The starting design was a 69-residue minibinder, two helices joined by a loop, lying along the helices of a WXG100 family type VII secretion target from a Microthrixaceae bacterium.

Target sequence: MAQLGLDPEQMTQLSKTMKTEADSMDASAKKIDSKLRSAWWKGKDADKFRGDWEGRHRKALNDAARLLRDAAEHITRQVSEQNQASGH

Starting binder: MIEIAIRALRWLERNAGELLAEDVPPDVKSEARRILVRVRRFISRLARVRRQRARRRRRRRRRRRSSSS

Structure prediction before any mutation:
């Protein structure tokens, strides 16, 4: 709570927003995967892009989602610990 | 953790921009564009939170000094 400079309600909302954004990134990765599979798109350009997608872009989406979820969980834990200290 | 999240989002912003610059199917471009808009908005939200955090740290330092502010 004090580490982020926000009150507990603001911290909880930030954590929820981070989880929502992580879910959106996972959904976007799945949509792009699906669109690439459903498109009959062949040739040297298509092969290069599929490699770039799997090797870089999808990993970037997955890594960002993972980091956002880790940050959200950390914030939730901080709020829970602060509430327990206050409530006792 | 906010700094790490901002760095990951800026990396993602760069990758989404590269997707938009490539000759890819329109459906992929549309999704990349949506990613870019969401990422830029969220970077701005996190930067605002980081700025508020820095301001609160400065206020706590001032209160701990013997001089009043």
């Amino acid at each position: 709570m004090a580490q982020l400079g926000l009150d507990p309600e603001q911290m909880t909302q930030l954590s929820k927003t981070m989880k929502t954004e992580a879910d959106s990134m996972d959904a976007s990765a799945k949509k792009i995967d699906s669109k690439l599979r459903s498109a009959w798109w062949k040739g040297k350009d298509a092969d290069k892009f599929r490699g770039d997608w799997e090797g870089r872009h999808r990993k970037a989406l997955n890594d960002a989602a993972r980091l956002l979820r880790d940050a959200a969980e950390h914030i939730t834990r901080q709020v829970s610990e602060q509430n327990q200290a206050s409530g006792h | 953790m906010i700094e790490i999240a901002i760095r990951a989002l800026r990396w993602l912003e760069r990758n989404a921009g590269e997707l938009l610059a490539e000759d890819v199917p329109p459906d992929v471009k549309s999704e990349a564009r949506r990613i870019l808009v969401r990422v830029r908005r969220f970077i701005s939200r996190l930067a605002r939170v980081r700025r508020q955090r820095a301001r609160r740290r400065r206020r706590r330092r001032r209160r701990r000094r013997s001089s009043s502010s």

The binder's first helix set L12 among target M25, A60, L61 and A64. Its loop rested V24 and P25 against target W41, and its second helix brought F42 up to target T17, M18, E21 and L68. Salt bridges joined binder E18 to target R56 and binder R38 to target E21.

All structures and binding outcomes here were computed, not measured. Each candidate was made from, and compared with, the current lead, meaning the best design up to that point.

## Candidate 1: R45F

R45F was computed to be neutral and was not kept. In the second helix, the arginine had only grazed target T17, whereas phenylalanine reached target L14. Binder R53 meanwhile lost its contacts with target Q3 and L4, possibly cancelling the hydrophobic gain.

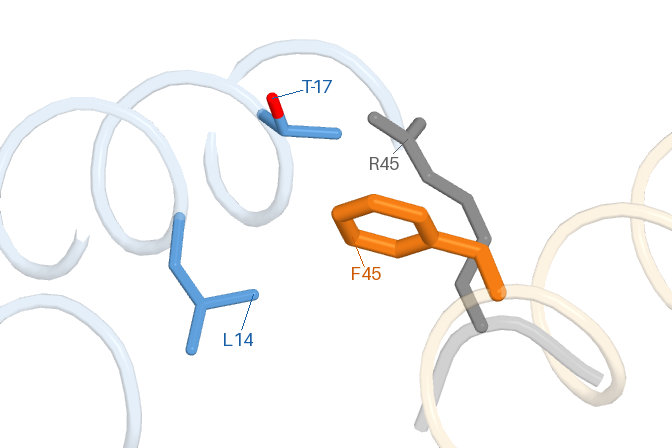
R45F, with the old side chain in gray, the new one in orange, and target L14 and T17 in blue. Here and below, any dashes link polar atoms that lie close in one sampled model; some don't hold up in repeat predictions, and the text doesn't count them.

## Candidate 2: E22I/I35S/R56E

Together, E22I/I35S/R56E were computed to be unfavorable. Originally, binder E22 had touched target F49, binder I35 had met target S28 and L61, and binder R56 had hydrogen-bonded to the backbone of target G5. The altered binder could not be placed reliably, and no single change can be blamed.

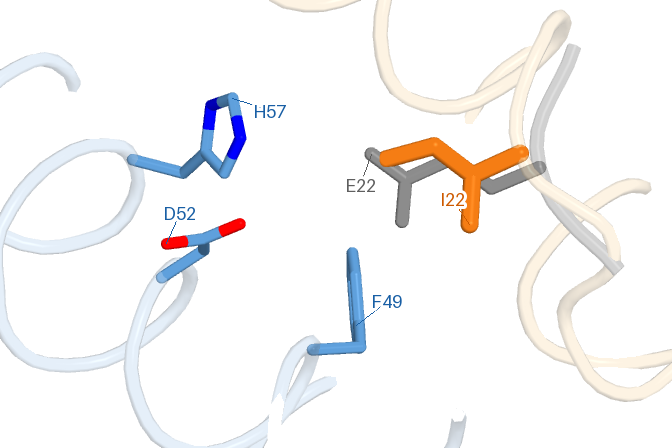
E22I with target F49, D52 and H57.

## Candidate 3: F42Y

For F42Y, the computed effect was unfavorable. The phenylalanine had sat against target T17, M18, E21 and L68, but tyrosine gave no dependable structure of the complex. Its added hydroxyl may be costly to bury without a well-placed partner.

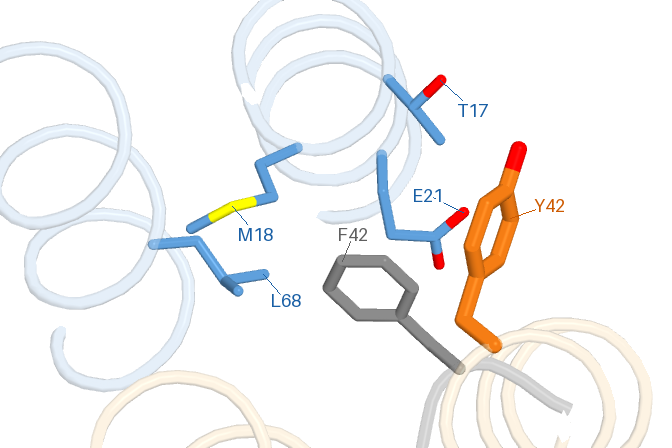
F42Y beside target T17, M18, E21 and L68.

## Candidate 4: R60W

R60W was computed to make little difference, so the starting design remained the current lead. Far along the second helix, neither arginine nor tryptophan kept in touch with the target. Elsewhere, binder L9 gained target L68, while binder R53 let go of target Q3 and L4.

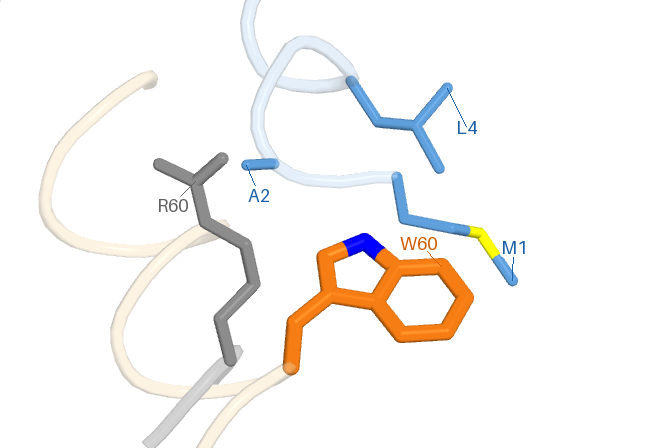
R60W with target M1, A2 and L4.

## Candidate 5: V24I

The loop change V24I was computed to be favorable and became part of the current lead. Like valine, isoleucine lay against target W41 and F49, and its extra carbon probably covered those rings better. Binder L9 also reached target L68, and binder D23 no longer sat near the similarly charged target D45.

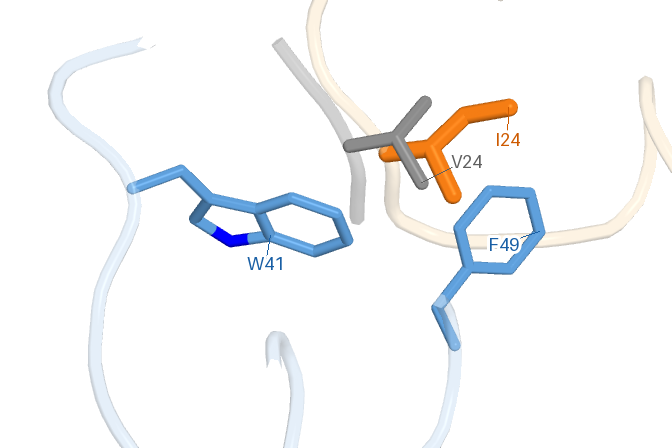
V24I beside target W41 and F49.

## Candidate 6: I24W

I24W came out as neutral in the computation, and isoleucine stayed. Tryptophan left target W41, kept F49, and spread across L36, D52, W53 and H57. However, binder L19 and E22 lost target F49, suggesting that the large ring gained ground at its neighbors' expense.

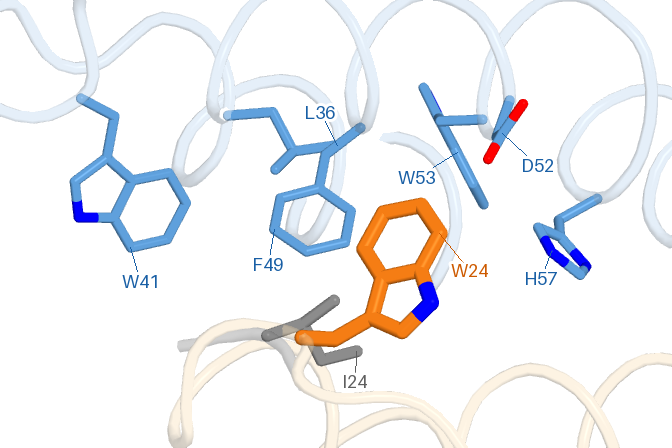
I24W among target L36, W41, F49, D52, W53 and H57.

## Candidate 7: Q52E

With Q52E, predicted binding was essentially unchanged, and the current lead stood. Glutamate touched target L6 from a second-helix position where glutamine had made no lasting contact. A leucine offers a charged group no partner, which may be why this added so little.

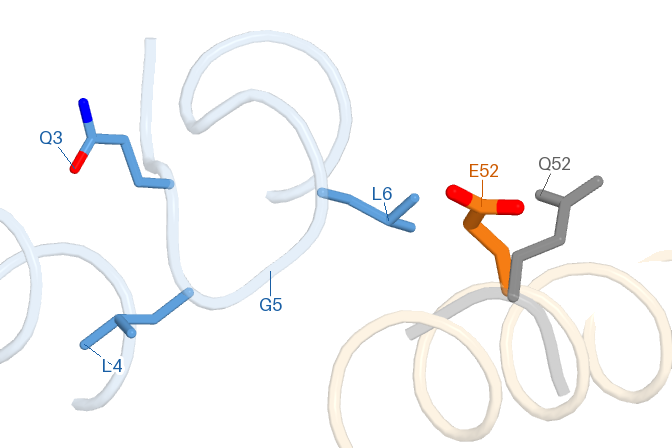
Q52E with target Q3, L4, G5 and L6.

## Candidate 8: P25E

P25E was computed to be unfavorable. The loop proline had leaned on target W41, and with glutamate the binder's placement became uncertain. Proline both stiffens a backbone and stacks well on aromatic rings, so a flexible, charged replacement plausibly gave up both advantages.

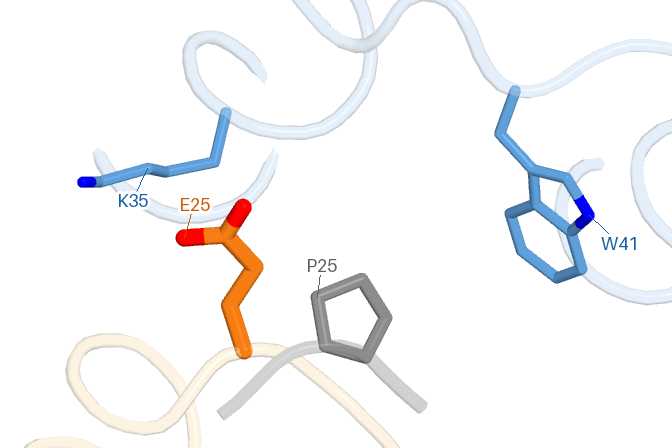
P25E with target K35 and W41.

## Candidate 9: F42A

The computed result for F42A was unfavorable. In the current lead, phenylalanine covered target L14, T17, M18 and E21, whereas alanine touched only target L68. A methyl group probably left too much of this patch bare, despite a new salt bridge between binder D27 and target K35.

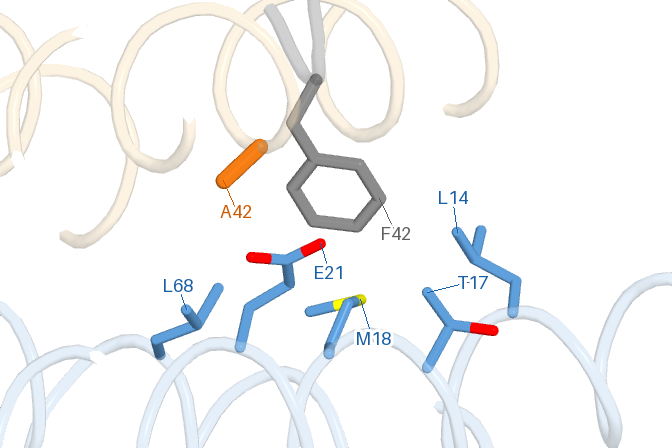
F42A with target L14, T17, M18, E21 and L68.

## Candidate 10: M1H/A8I/V39R

M1H/A8I/V39R was computed to be strongly unfavorable. Beforehand, binder M1 had met target H74, binder A8 had met target L67, and binder V39 had brushed target M25. No trustworthy arrangement emerged afterward. Added bulk or charge may have disturbed the fit, but this candidate could not separate the changes.

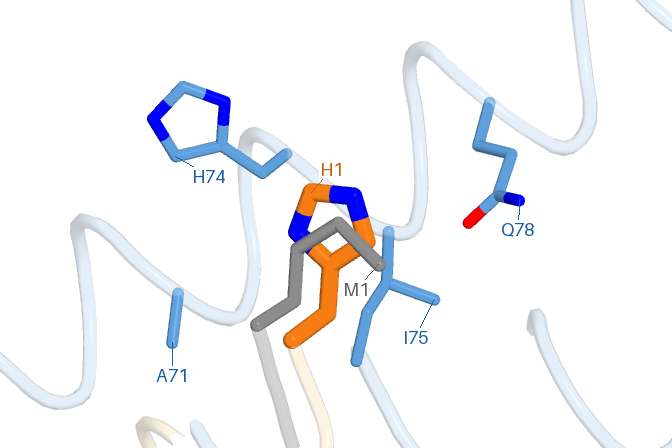
M1H with target A71, H74, I75 and Q78.

## Candidate 11: V39R

On its own, V39R was computed to be unfavorable. Although this second-helix valine only skimmed target M25, arginine left the complex poorly defined, perhaps because a long, charged side chain does not suit that nonpolar spot. The penalty was smaller than for the triple change, suggesting that M1H or A8I had also contributed there.

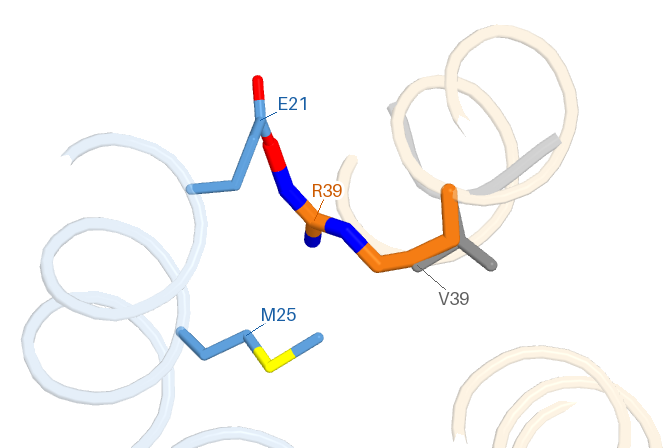
V39R with target E21 and M25.

## Candidate 12: F42Y

F42Y, now made alongside the retained I24, was computed to be strongly unfavorable. Phenylalanine had lain over target L14, T17, M18 and E21, and tyrosine again yielded no reliable placement. The altered loop apparently did nothing to accommodate the hydroxyl.

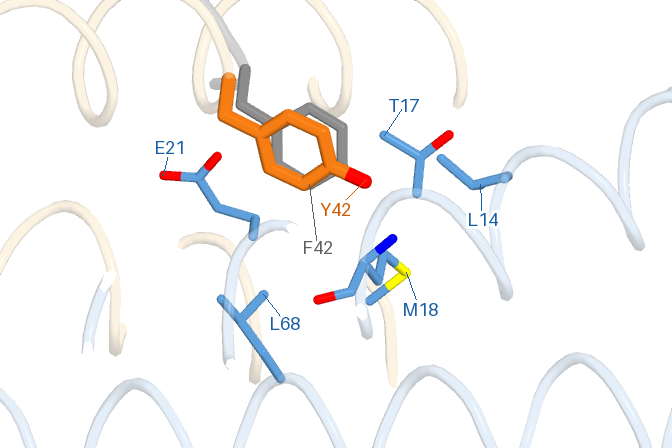
F42Y with target L14, T17, M18, E21 and L68.

## Candidate 13: L19I

L19I, near the end of the first helix, was computed to be favorable and was carried forward. Leucine had touched target F49 and H57, and isoleucine kept both while adding target W53. Since these side chains are the same size, the gain likely came from a branching pattern better suited to the aromatic cluster.

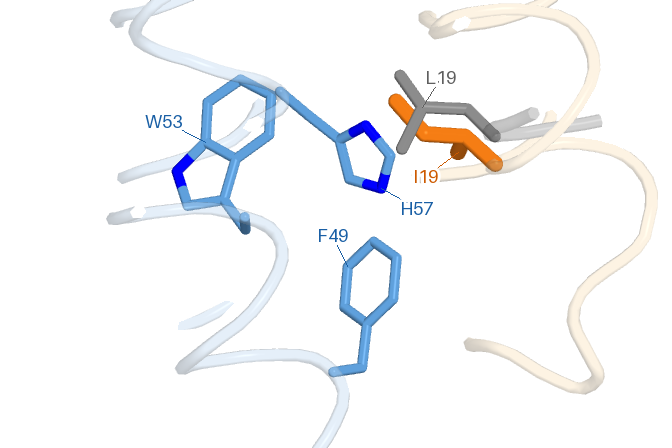
L19I beside target F49, W53 and H57.

## Candidate 14: L12F

For L12F, the prediction was unfavorable. Leucine had nestled among target M25, A60, L61 and A64, but phenylalanine retained only M25 and L61. Binder I35 also lost target L61, as though the rigid ring were too bulky for the space between the helices.

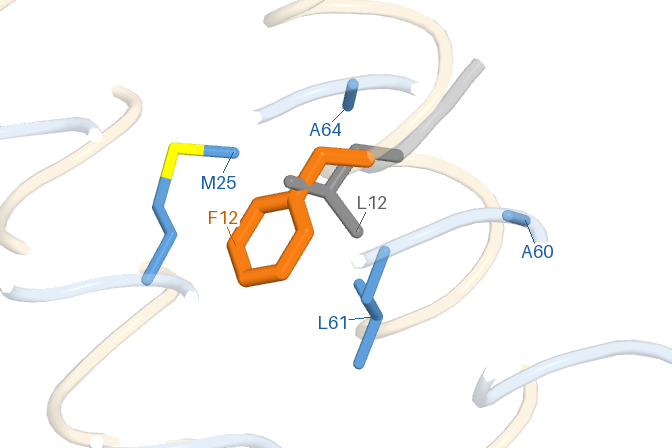
L12F among target M25, A60, L61 and A64.

## Candidate 15: A5P

A5P was computed to be favorable and joined the current lead. Alanine had lightly brushed target L68, and proline only skimmed target L67, L68 and A71, so local contacts explain little. Proline is often tolerated near a helix's start and may have adjusted how the binder sat: binder W11 gained target R56, and binder D27 formed a salt bridge with target K35.

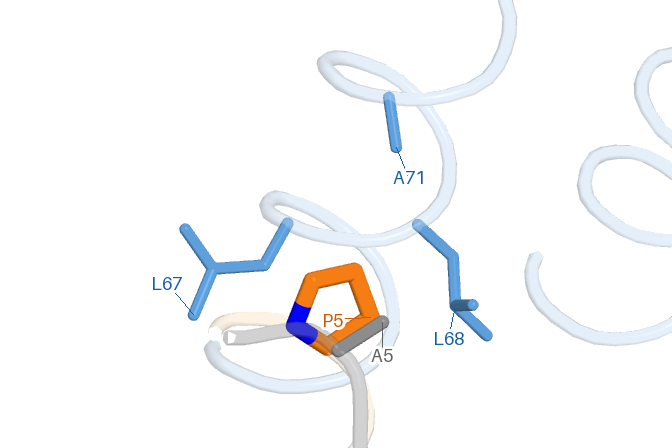
A5P with target L67, L68 and A71.

## Candidate 16: L12F

With binder P5 in place, L12F was computed to be strongly unfavorable. The ring kept leucine's contacts with target A60 and L61 but lost M25. Binder N15 also lost its hydrogen bond to target H57, suggesting that the extra bulk disturbed the next helical turn.

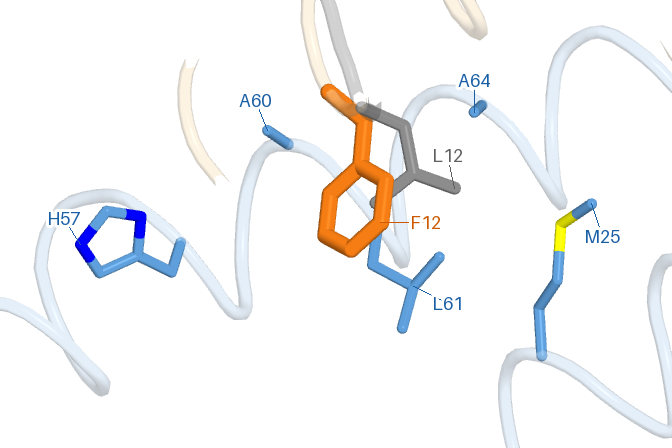
L12F with target M25, H57, A60, L61 and A64.

## Candidate 17: I4E/F42W/R53I

The combination I4E/F42W/R53I was computed to be favorable, and all three changes were kept. Binder E4 touched target L67 as isoleucine had, while binder I53 gave up arginine's contacts with target Q3 and L4. Binder W42 kept target T17, M18 and E21, exchanged L68 for L14, and added a hydrogen bond to E21. Tryptophan's broad ring and NH donor offer a plausible explanation, but none of these changes was tested alone.

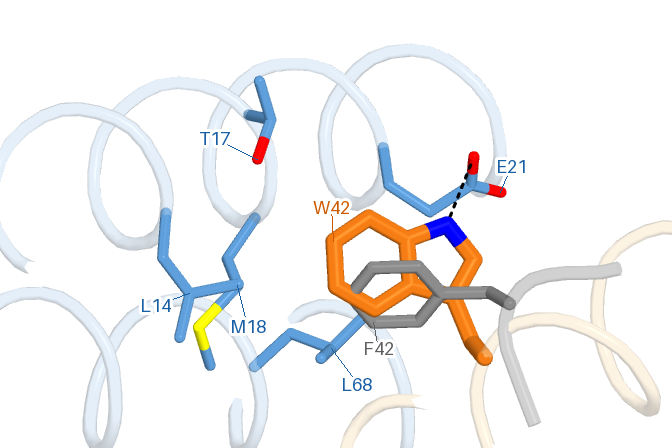
F42W with target L14, T17, M18, E21 and L68.

## Candidate 18: L12F

On the updated lead, L12F was computed to be unfavorable by a wide margin. Phenylalanine again held target A60 and L61 without leucine's contact with M25, and the hydrogen bond from binder N15 to target H57 disappeared. The recurring penalty points to a poor local fit, and leucine stayed.

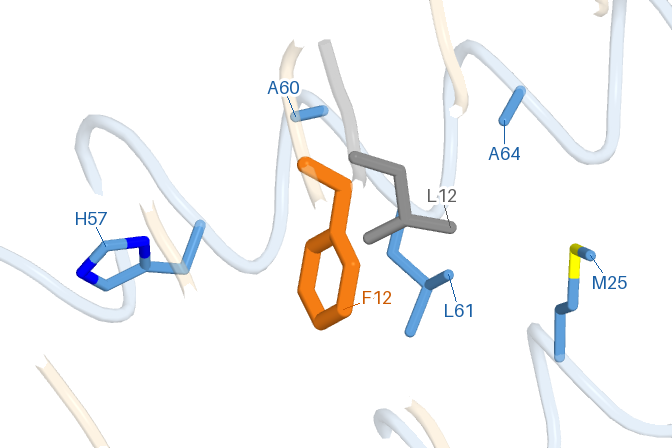
L12F among target M25, H57, A60, L61 and A64.

## The final design

The best design was candidate 17, carrying I4E/A5P/L19I/V24I/F42W/R53I. It was computed to be far more favorable than the start, with a confidently predicted interface.

Final binder: MIEEPIRALRWLERNAGEILAEDIPPDVKSEARRILVRVRRWISRLARVRRQIARRRRRRRRRRRSSSS

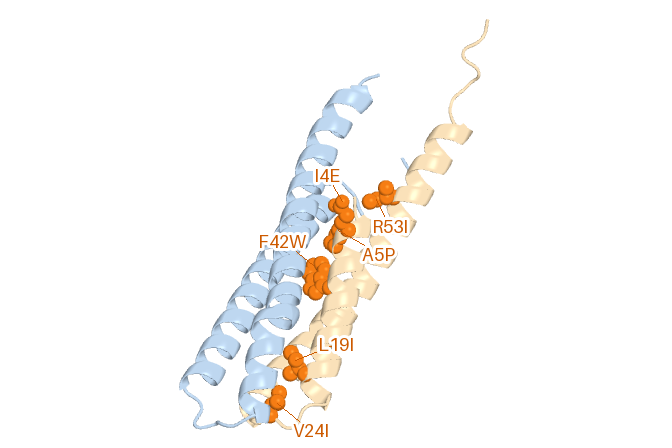
The final complex, with the target in pale blue, the binder in pale orange and the changed side chains as orange spheres.

## What this target wants

The predictions favor closely fitted hydrophobic side chains along both binder helices and the loop. At binder position 12, they prefer leucine to phenylalanine against target M25, A60 and L61. Around target W41, F49 and W53, they favor isoleucine at binder positions 19 and 24 and proline at 25. Proline is also preferred at binder position 5. Position 42 appears to need a large aromatic ring without a hydroxyl: phenylalanine, or tryptophan, whose support came only from a combined change.

Polar contacts bordered this surface in the final model, with binder E18, D27 and R38 pairing with target R56, K35 and E21, respectively, and binder N15 hydrogen-bonding to target H57. Those binder residues were never varied, so their importance is inferred.

The predictions argue against tyrosine or alanine at binder position 42, phenylalanine at 12, glutamate at 25 and arginine at 39. Aromatic rings at binder positions 24, 45 and 60 brought no computed gain over the current lead, so the predictions favor matching the target's shape over simply adding bulk.